# Substitutions in a minibinder against a regulator of ribonuclease activity B domain

The surface this binder covers has two adjoining parts: a helix with a largely nonpolar face, and an exposed β-strand edge with acidic side chains nearby. It belongs to a regulator of ribonuclease activity B domain-containing protein from Pseudomonadota.

Target sequence: MPTPPELLASLEGSDDPDALVLLQMAHVGADLRQPHSPEFAFEADDEASALALAHELAALDYSVQLHAPDAENPGYQVIAQKHMLLELSALNILSQEFEALAERHAAVYDGWGAEIVE

Starting minibinder, 92 residues: SNYLILEIEIDIKPLSDEEIEELIEKVEEIVREPMRKGKVRKLVVEVRGGSLFLVIRLENATNEEIKQIVEKIHKLAKENGLKMRLFNRKRN

Co-folded model of the target and the binder:
């Protein structure tokens, strides 16, 4: 089912980058009333920070992947994924919370992305 | 000025190296006119970890102009049977 026009209109009126990404997802066929599985990305300076961050995210019921550095990716990557509705207000709240969480763990929150669910 | 960074990831694991090169050329073709018109300031293309990452730096592009770019890239990915993700990435 296509995303409802009133939801699209609310996204079009926002200058928030999250709203733009949501709008583009809808334009390419996403149904934003369906849950998606967004990935929230972090980069940690060292293994201890990455493990502590991963532990906290898992305690918040995220599915967490930890990737050690390699030739292409010099930092430790922590990816948190959760099945959820992609609501603009929820993403704004999570962004603030994840920035704070990253700072407590010598890490950086790198934003989020999601595969299109039609 | 309105500046926006749009990031698109396309899963290219099914593609050969030659098919990846052809895909990149078609992406560059899609953004050529918007770049000439000053709506896309820069396109960064990176092949990494079995994915093609497109970072599109937009300048003063309307919602309709952005929509046309994203829809064409999505159509290209879909025609090749590829999964696509959209990201709001921090610029730091």
């Amino acid at each position: 089912m296509p995303t409802p026009p009133e939801l699209l209109a609310s996204l079009e009126g926002s200058d928030d980058p999250d709203a733009l990404v949501l709008l583009q997802m809808a334009h390419v066929g996403a149904d934003l009333r369906q849950p998606h599985s967004p990935e929230f990305a972090f980069e940690a300076d060292d293994e201890a920070s990455a493990l502590a961050l991963a532990h906290e995210l898992a305690a918040l019921d995220y599915s967490v992947q930890l990737h050690a550095p390699d030739a292409e990716n010099p930092g430790y990557q922590v990816i948190a994924q959760k099945h959820m509705l992609l609501e603009l207000s929820a993403l704004n709240i999570l962004s603030q919370e994840f920035e704070a969480l990253a700072e407590r763990h010598a890490a950086v929150y790198d934003g989020w992305g999601a595969e299109i669910v039609e | 000025s309105n500046y926006l960074i749009l990031e698109i990831e396309i899963d290219i694991k099914p593609l050969s190296d030659e098919e990846i090169e052809e895909l990149i050329e078609k992406v560059e073709e899609i953004v050529r006119e918007p770049m000439r018109k000053g709506k896309v300031r820069k396109l960064v293309v990176e092949v990494r970890g079995g994915s093609l990452f497109l970072v599109i730096r937009l300048e003063n592009a309307t919602n309709e102009e952005i929509k046309q770019i994203v829809e064409k890239i999505h159509k290209l990915a879909k025609e090749n049977g590829l999964k696509m993700r959209l990201f709001n990435r921090k610029r730091n």

The binder's fourth strand and the loop after it run along that edge, making backbone hydrogen bonds to target Asp110, Trp112 and Ala114. Its second helix lies against Leu20, Gln24, His27 and Val28 of the target helix. All structures here are computed, and each effect on binding is a call made from a predicted interface, with nothing measured. Each mutant is built on the current lead, initially the starting design, and compared with it.

## 1. M84N

With M84N installed, the design is predicted to be an inferior binder. Binder Met84, on the fourth strand, rests against target Val28, whereas asparagine only grazes target Glu115. A short polar amide is probably a poor match for this nonpolar spot. The starting design remains the lead.

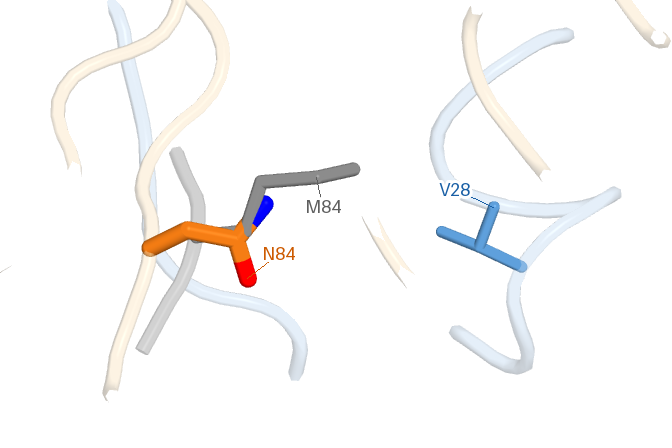
M84N beside target Val28, with the old side chain in gray, the new one in orange and the target in blue. Here and below, any dashes link polar atoms that lie close in one sampled model; the text follows the consensus of the predictions, so the two can differ.

## 2. K83E/L86Q

The computed binding verdict on K83E/L86Q is much worsened. In the lead, binder Lys83 lies against target Glu115, and binder Leu86 sits among target Gln24, Met25 and Ile116. The mutant cannot be placed on the target with confidence, so there are no new contacts to read. An acid beside a glutamate could be responsible, as could an amide in a mostly nonpolar pocket. Neither substitution is kept.

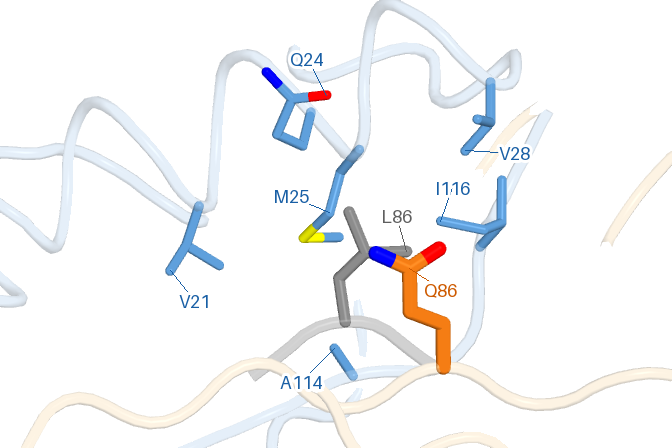
L86Q with target Val21, Gln24, Met25, Val28 and Ile116.

## 3. F87Q/N88I

Two neighbours on the fourth strand change in F87Q/N88I, and the predicted outcome is a decline in binding. Binder Phe87 covers target Trp112 and Gly113, while glutamine finds no lasting partner. Binder Asn88 hydrogen-bonds to target Asp18 and to the Trp112 backbone, whereas isoleucine makes neither bond and leans on target Val21 and Gln24.

Binder Ile66, Val70 and Lys90 lose contacts too, which suggests that the whole binder shifts. The two effects cannot be separated, and the pair is dropped.

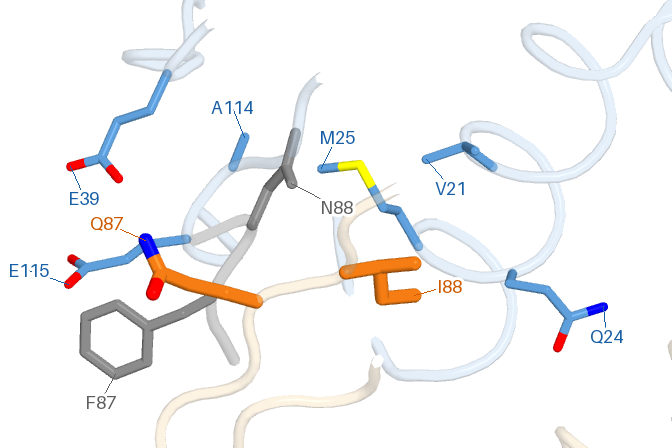
F87Q/N88I, with the old binder laid onto the new pose, near target Val21, Gln24, Met25, Glu39, Ala114 and Glu115.

## 4. L4W/L86Y

Given L4W/L86Y, the mutant is expected to fall short of the current lead. Trp4, on the binder's first strand, keeps the contact with target Leu20 and adds Pro17. Binder Tyr86 holds on to target Gln24 and the backbone bond to Ala114, but loses Met25 and Ile116.

Elsewhere, binder Ile66 leaves the target helix, and gains such as a salt bridge from binder Arg89 to target Asp110 do not compensate. The tyrosine hydroxyl may be unwelcome in the pocket, although the tryptophan could also contribute. Both leucines stay.

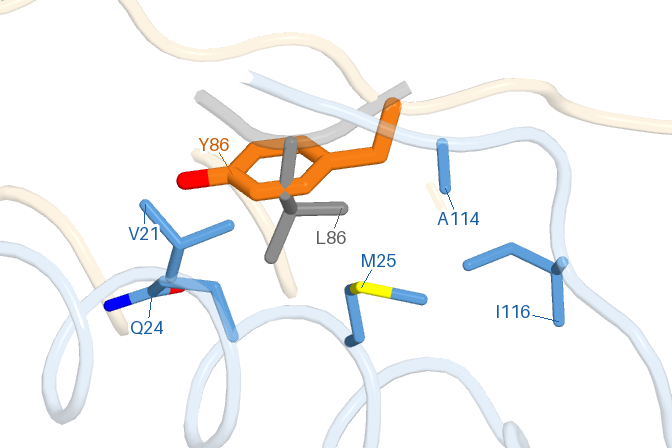
L86Y among target Val21, Gln24, Met25, Ala114 and Ile116.

## 5. E71R/M84I

With E71R/M84I in place, the model predicts an equivalent binder. Position 71, on the binder's second helix, only skims target His27 and Val28 with either charge. Binder Ile84 gives up methionine's contact with target Val28 and brushes Glu115 and Ile116.

Asparagine also lost that contact and fared worse, so nonpolar character at 84 may matter more than reaching the valine, provided Arg71 is not masking a cost. The lead is unchanged.

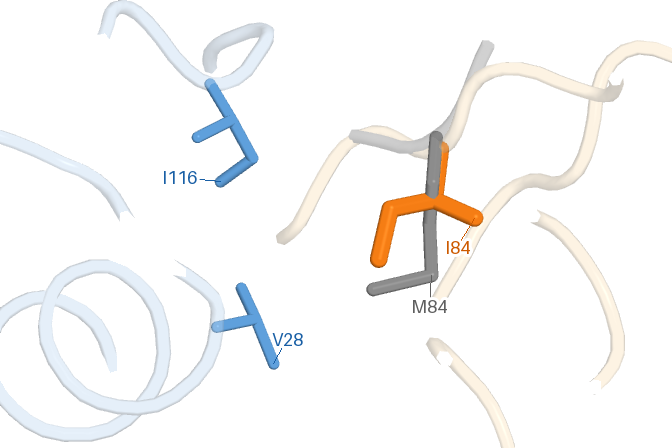
M84I with target Val28 and Ile116.

## 6. L86F

For L86F, the verdict is that predicted binding holds steady. Binder Phe86 retains leucine's contacts with target Gln24, Met25 and Ile116, preserves the backbone bond to Ala114, and also reaches Val28. The pocket apparently has room for a ring, which points to the hydroxyl or to Trp4 as the trouble in L4W/L86Y. The extra reach brings no advantage, and Leu86 stays.

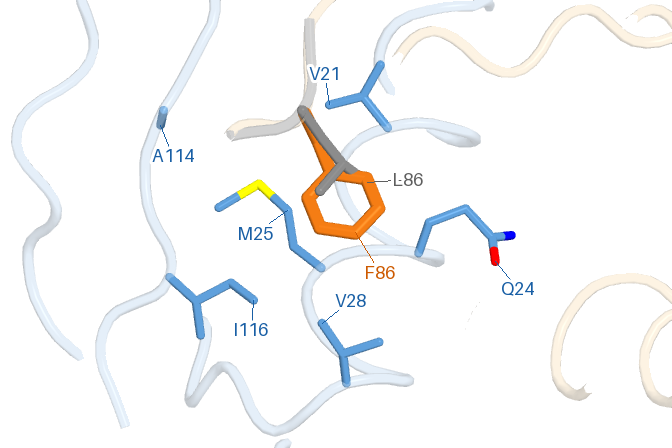
L86F among target Val21, Gln24, Met25, Val28 and Ile116.

## 7. R89E

A charge on the fourth strand is reversed by R89E, and modelled binding declines. Binder Arg89 makes only glancing contact with target Ala41 and Asp110, and glutamate has no consistent contact at all. So small a loss hardly explains the result. Electrostatics may, since the substitution puts a negative charge near an acidic stretch of the target. Arginine is retained.

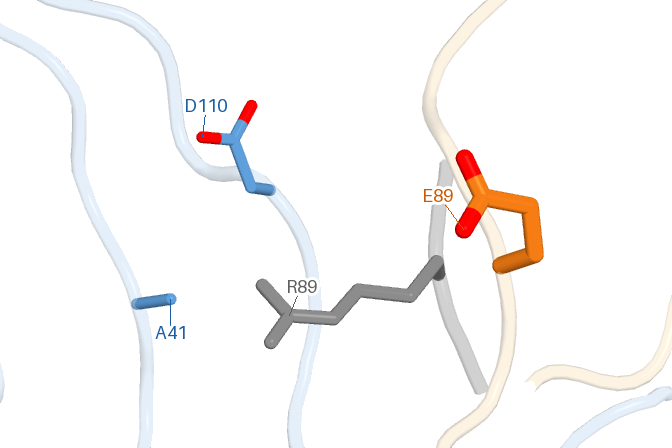
R89E near target Ala41 and Asp110.

## 8. F87W

Given F87W, the mutant is expected to surpass the current lead by a wide margin. Binder Trp87 lies over target Trp112 and Gly113, just as phenylalanine did. Glycine leaves the face of a strand open, and the broader indole plausibly covers that flat patch more completely.

A salt bridge also appears between binder Lys78 and target Glu118, perhaps through a small change in seating. As the only substitution, F87W takes the credit, and this mutant becomes the lead.

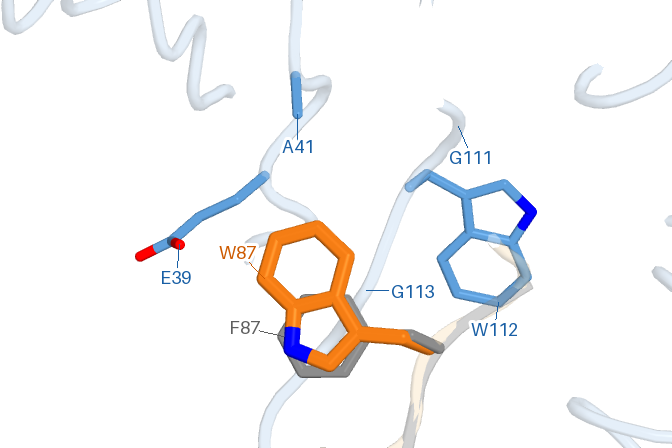
F87W with target Glu39, Ala41, Gly111, Trp112 and Gly113.

## 9. R48A/R85S

With R48A/R85S installed, the design is predicted to bind about as well as the new lead. Arg48, on the binder's second strand, rests on target loop residue Glu72, which alanine scarcely reaches. Binder Ser85 loses arginine's salt bridge to target Glu39 and most of its contact with Ala114 and Glu115.

Meanwhile, target Ile116 gains a backbone hydrogen bond from binder Met84 and contact with binder Leu86. Longer strand pairing may offset the lost bridge. The pair is not carried forward.

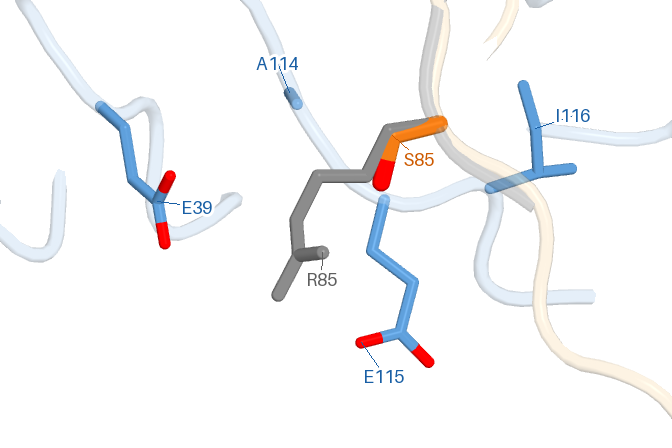
R85S with target Glu39, Ala114, Glu115 and Ile116.

## 10. N63D/I66L

The computed verdict on N63D/I66L, both in the binder's second helix, is steady binding. Position 63 stays at the fringe, trading faint contacts with target Glu12 and Leu23 for one with Gly13. Binder Leu66 still meets target Gln24 but lacks isoleucine's contact with Leu20. This end of the helix seems to tolerate conservative changes, and the lead stands.

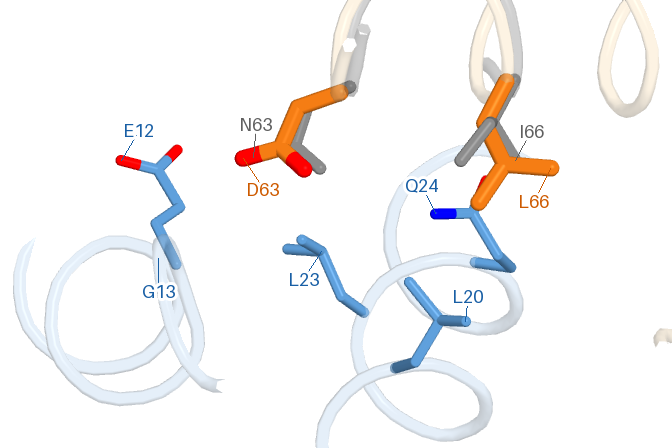
N63D/I66L near target Glu12, Gly13, Leu20, Leu23 and Gln24.

## 11. R85S

R85S is now made alone, and the predicted outcome is no change in binding. The salt bridge to target Glu39 again disappears as binder Met84 bonds to the backbone of target Ile116. Binder Asn88 also loses its packing against target Trp112. The bridge looks dispensable, as ion pairs often are when water competes for both charges. With nothing gained, Arg85 stays.

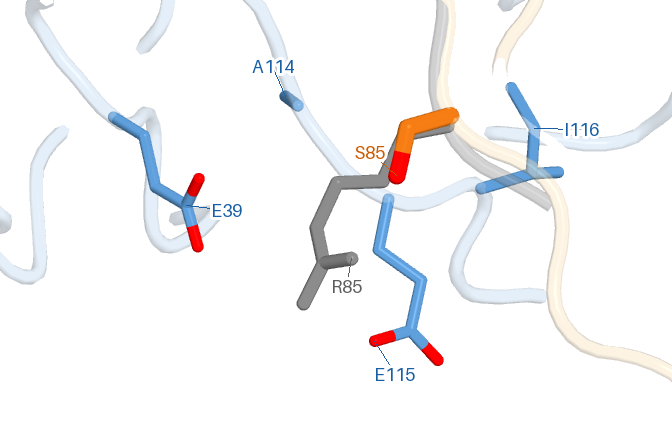
R85S beside target Glu39 and Ala114 through Ile116.

## 12. R48Y

Given R48Y, the mutant is expected to equal the current lead. Where binder Arg48 meets only target Glu72, tyrosine lies along Asp70, Glu72 and Asn73, with hydrogen bonds to Asp70 and Asn73. Bonds to a polar loop may do little more than replace those it makes with water. The tyrosine is not adopted.

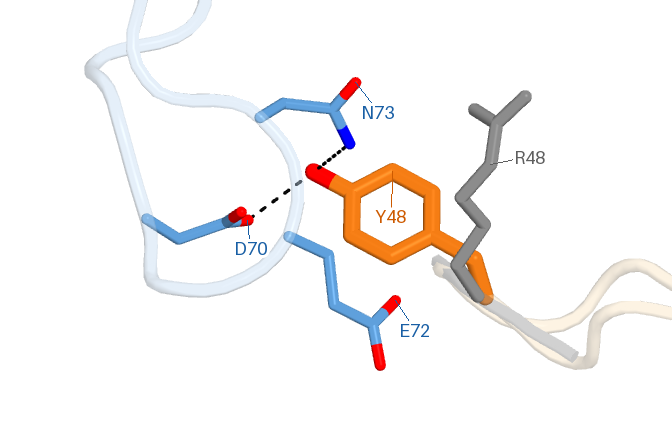
R48Y with target Asp70, Glu72 and Asn73.

## 13. N88R/K90L

With N88R/K90L, the prediction is an equivalent binder. Binder Arg88 turns the hydrogen bond with target Asp18 into a salt bridge and adds contact with Val21. Binder Leu90 lies against target Tyr109 and Asp110, as lysine does in the lead, and also meets Glu99 and Gly111.

The backbone bonds to target Trp112 and Asp110 both survive. Set beside F87Q/N88I, this suggests that these side chains can vary while the strand pairing and a polar partner for target Asp18 remain. The lead is unchanged.

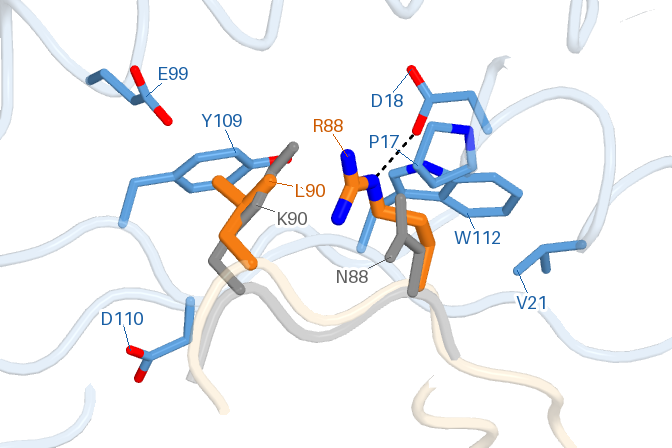
N88R/K90L with target Pro17, Asp18, Val21, Glu99, Tyr109, Asp110 and Trp112.

## 14. E7N/R48A

For E7N/R48A, the verdict is improved binding in the model. Position 7, on the binder's first strand, has no persistent target contact as either residue, and binder Ala48 touches target Glu72 as arginine did. These local contacts do not explain the gain.

Farther off, binder Leu6 now meets target Leu20, and target Ile116 gains contact with binder His74 and a backbone bond from binder Met84. Binder Asn88 loses its packing against target Trp112. The binder may be settling slightly differently. R48A brought no gain alongside R85S, which hints at a role for E7N, but neither is tested alone. Both join F87W in the new lead.

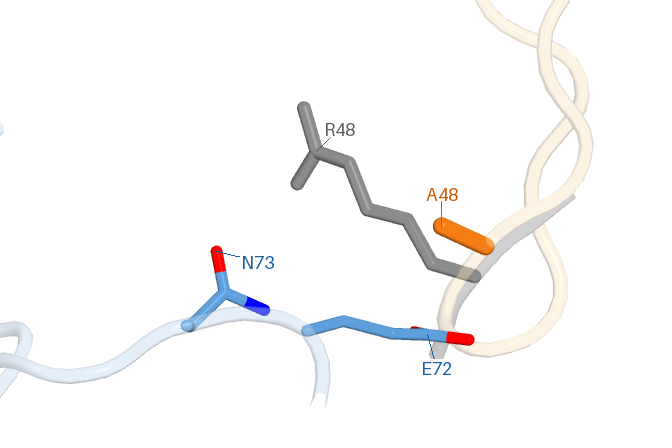
R48A beside target Glu72 and Asn73.

## 15. V44T/R85S

The binder next receives V44T/R85S, with no change in predicted binding. Position 44, on its second strand, does not reliably engage the target as valine or threonine. Binder Ser85 forfeits the bridge to target Glu39, and binder His74 slips away from target Ile116. Neither contact appears essential, and neither substitution is kept.

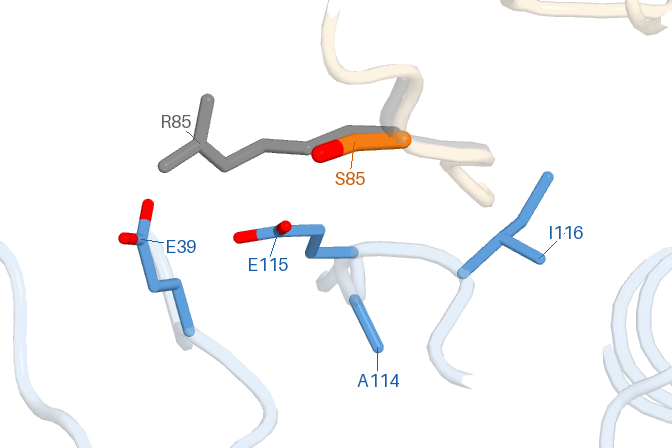
R85S near target Glu39, Ala114, Glu115 and Ile116.

## 16. R85S

Given R85S alone on this background, the mutant is expected to match the current lead. Serine again loses the bridge to target Glu39 and only brushes Ala114, Glu115 and Ile116. This lead already has the backbone bond between binder Met84 and target Ile116, so gaining that bond cannot be the compensation. The simpler inference is that the bridge contributes little. Arg85 remains.

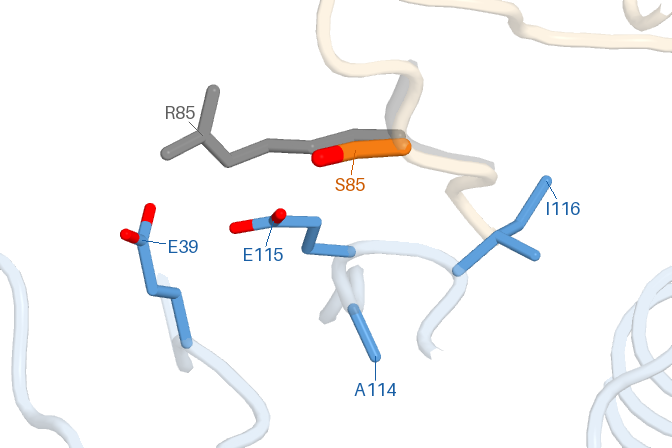
R85S alongside target Glu39 and Ala114 through Ile116.

## 17. L86G

With L86G installed, the design is predicted to be a far inferior binder. Binder Leu86 fills the space among target Gln24, Met25 and Ile116 while its backbone bonds to Ala114. With glycine, no reliable binding arrangement emerges. Removing the side chain probably empties the pocket, and glycine's flexibility may also loosen the strand. Leucine stays.

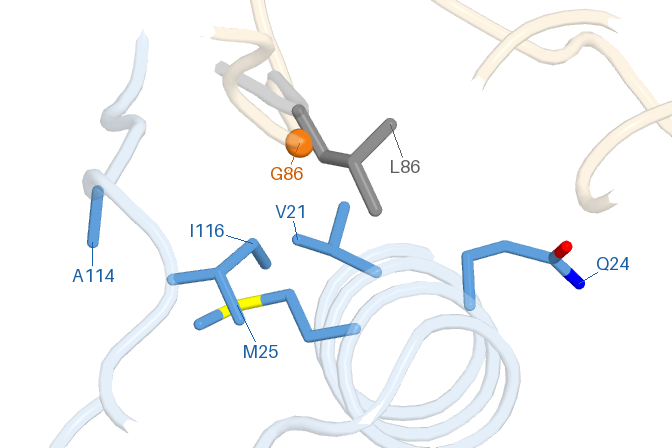
L86G among target Val21, Gln24, Met25, Ala114 and Ile116.

## The design and what the target wants

The best design of the series carries E7N/R48A/F87W. It is predicted to bind far better than the start, and its interface is modelled with confidence.

Final sequence: SNYLILNIEIDIKPLSDEEIEELIEKVEEIVREPMRKGKVRKLVVEVAGGSLFLVIRLENATNEEIKQIVEKIHKLAKENGLKMRLWNRKRN

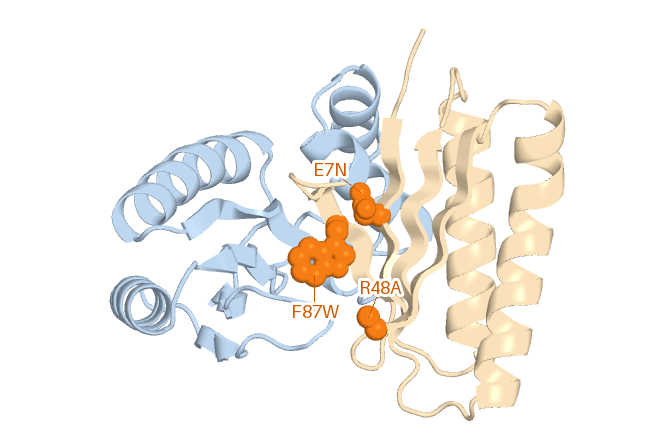
The whole final complex, with the target in pale blue, the binder in pale orange and the side chains changed by E7N/R48A/F87W as orange spheres.

The predictions favor a binder strand that pairs with the target backbone from Asp110 to Ile116, supported by a helix lying across target Leu20, Gln24, His27 and Val28. Binder positions 86 and 87 matter most clearly. Position 86 calls for a substantial hydrophobic side chain, leucine or phenylalanine, against target Met25 and Ile116. Position 87 does best with tryptophan over target Trp112 and Gly113.

Around this core, the predictions favor a nonpolar residue at binder position 84, arginine over glutamate at 89 and, less certainly, a partner for target Asp18 at 88. Binder Asn7 and Ala48 are favored as a pair, for reasons the contacts leave open. There is latitude at binder positions 85 and 90, and extra hydrogen bonds from 48 bring no predicted benefit.

The clearest things to avoid in the binder are glycine at 86, asparagine at 84 and an acid at 89. Glutamine or tyrosine at 86, glutamine at 87 and isoleucine at 88 are also suspect, although each is seen only alongside another substitution.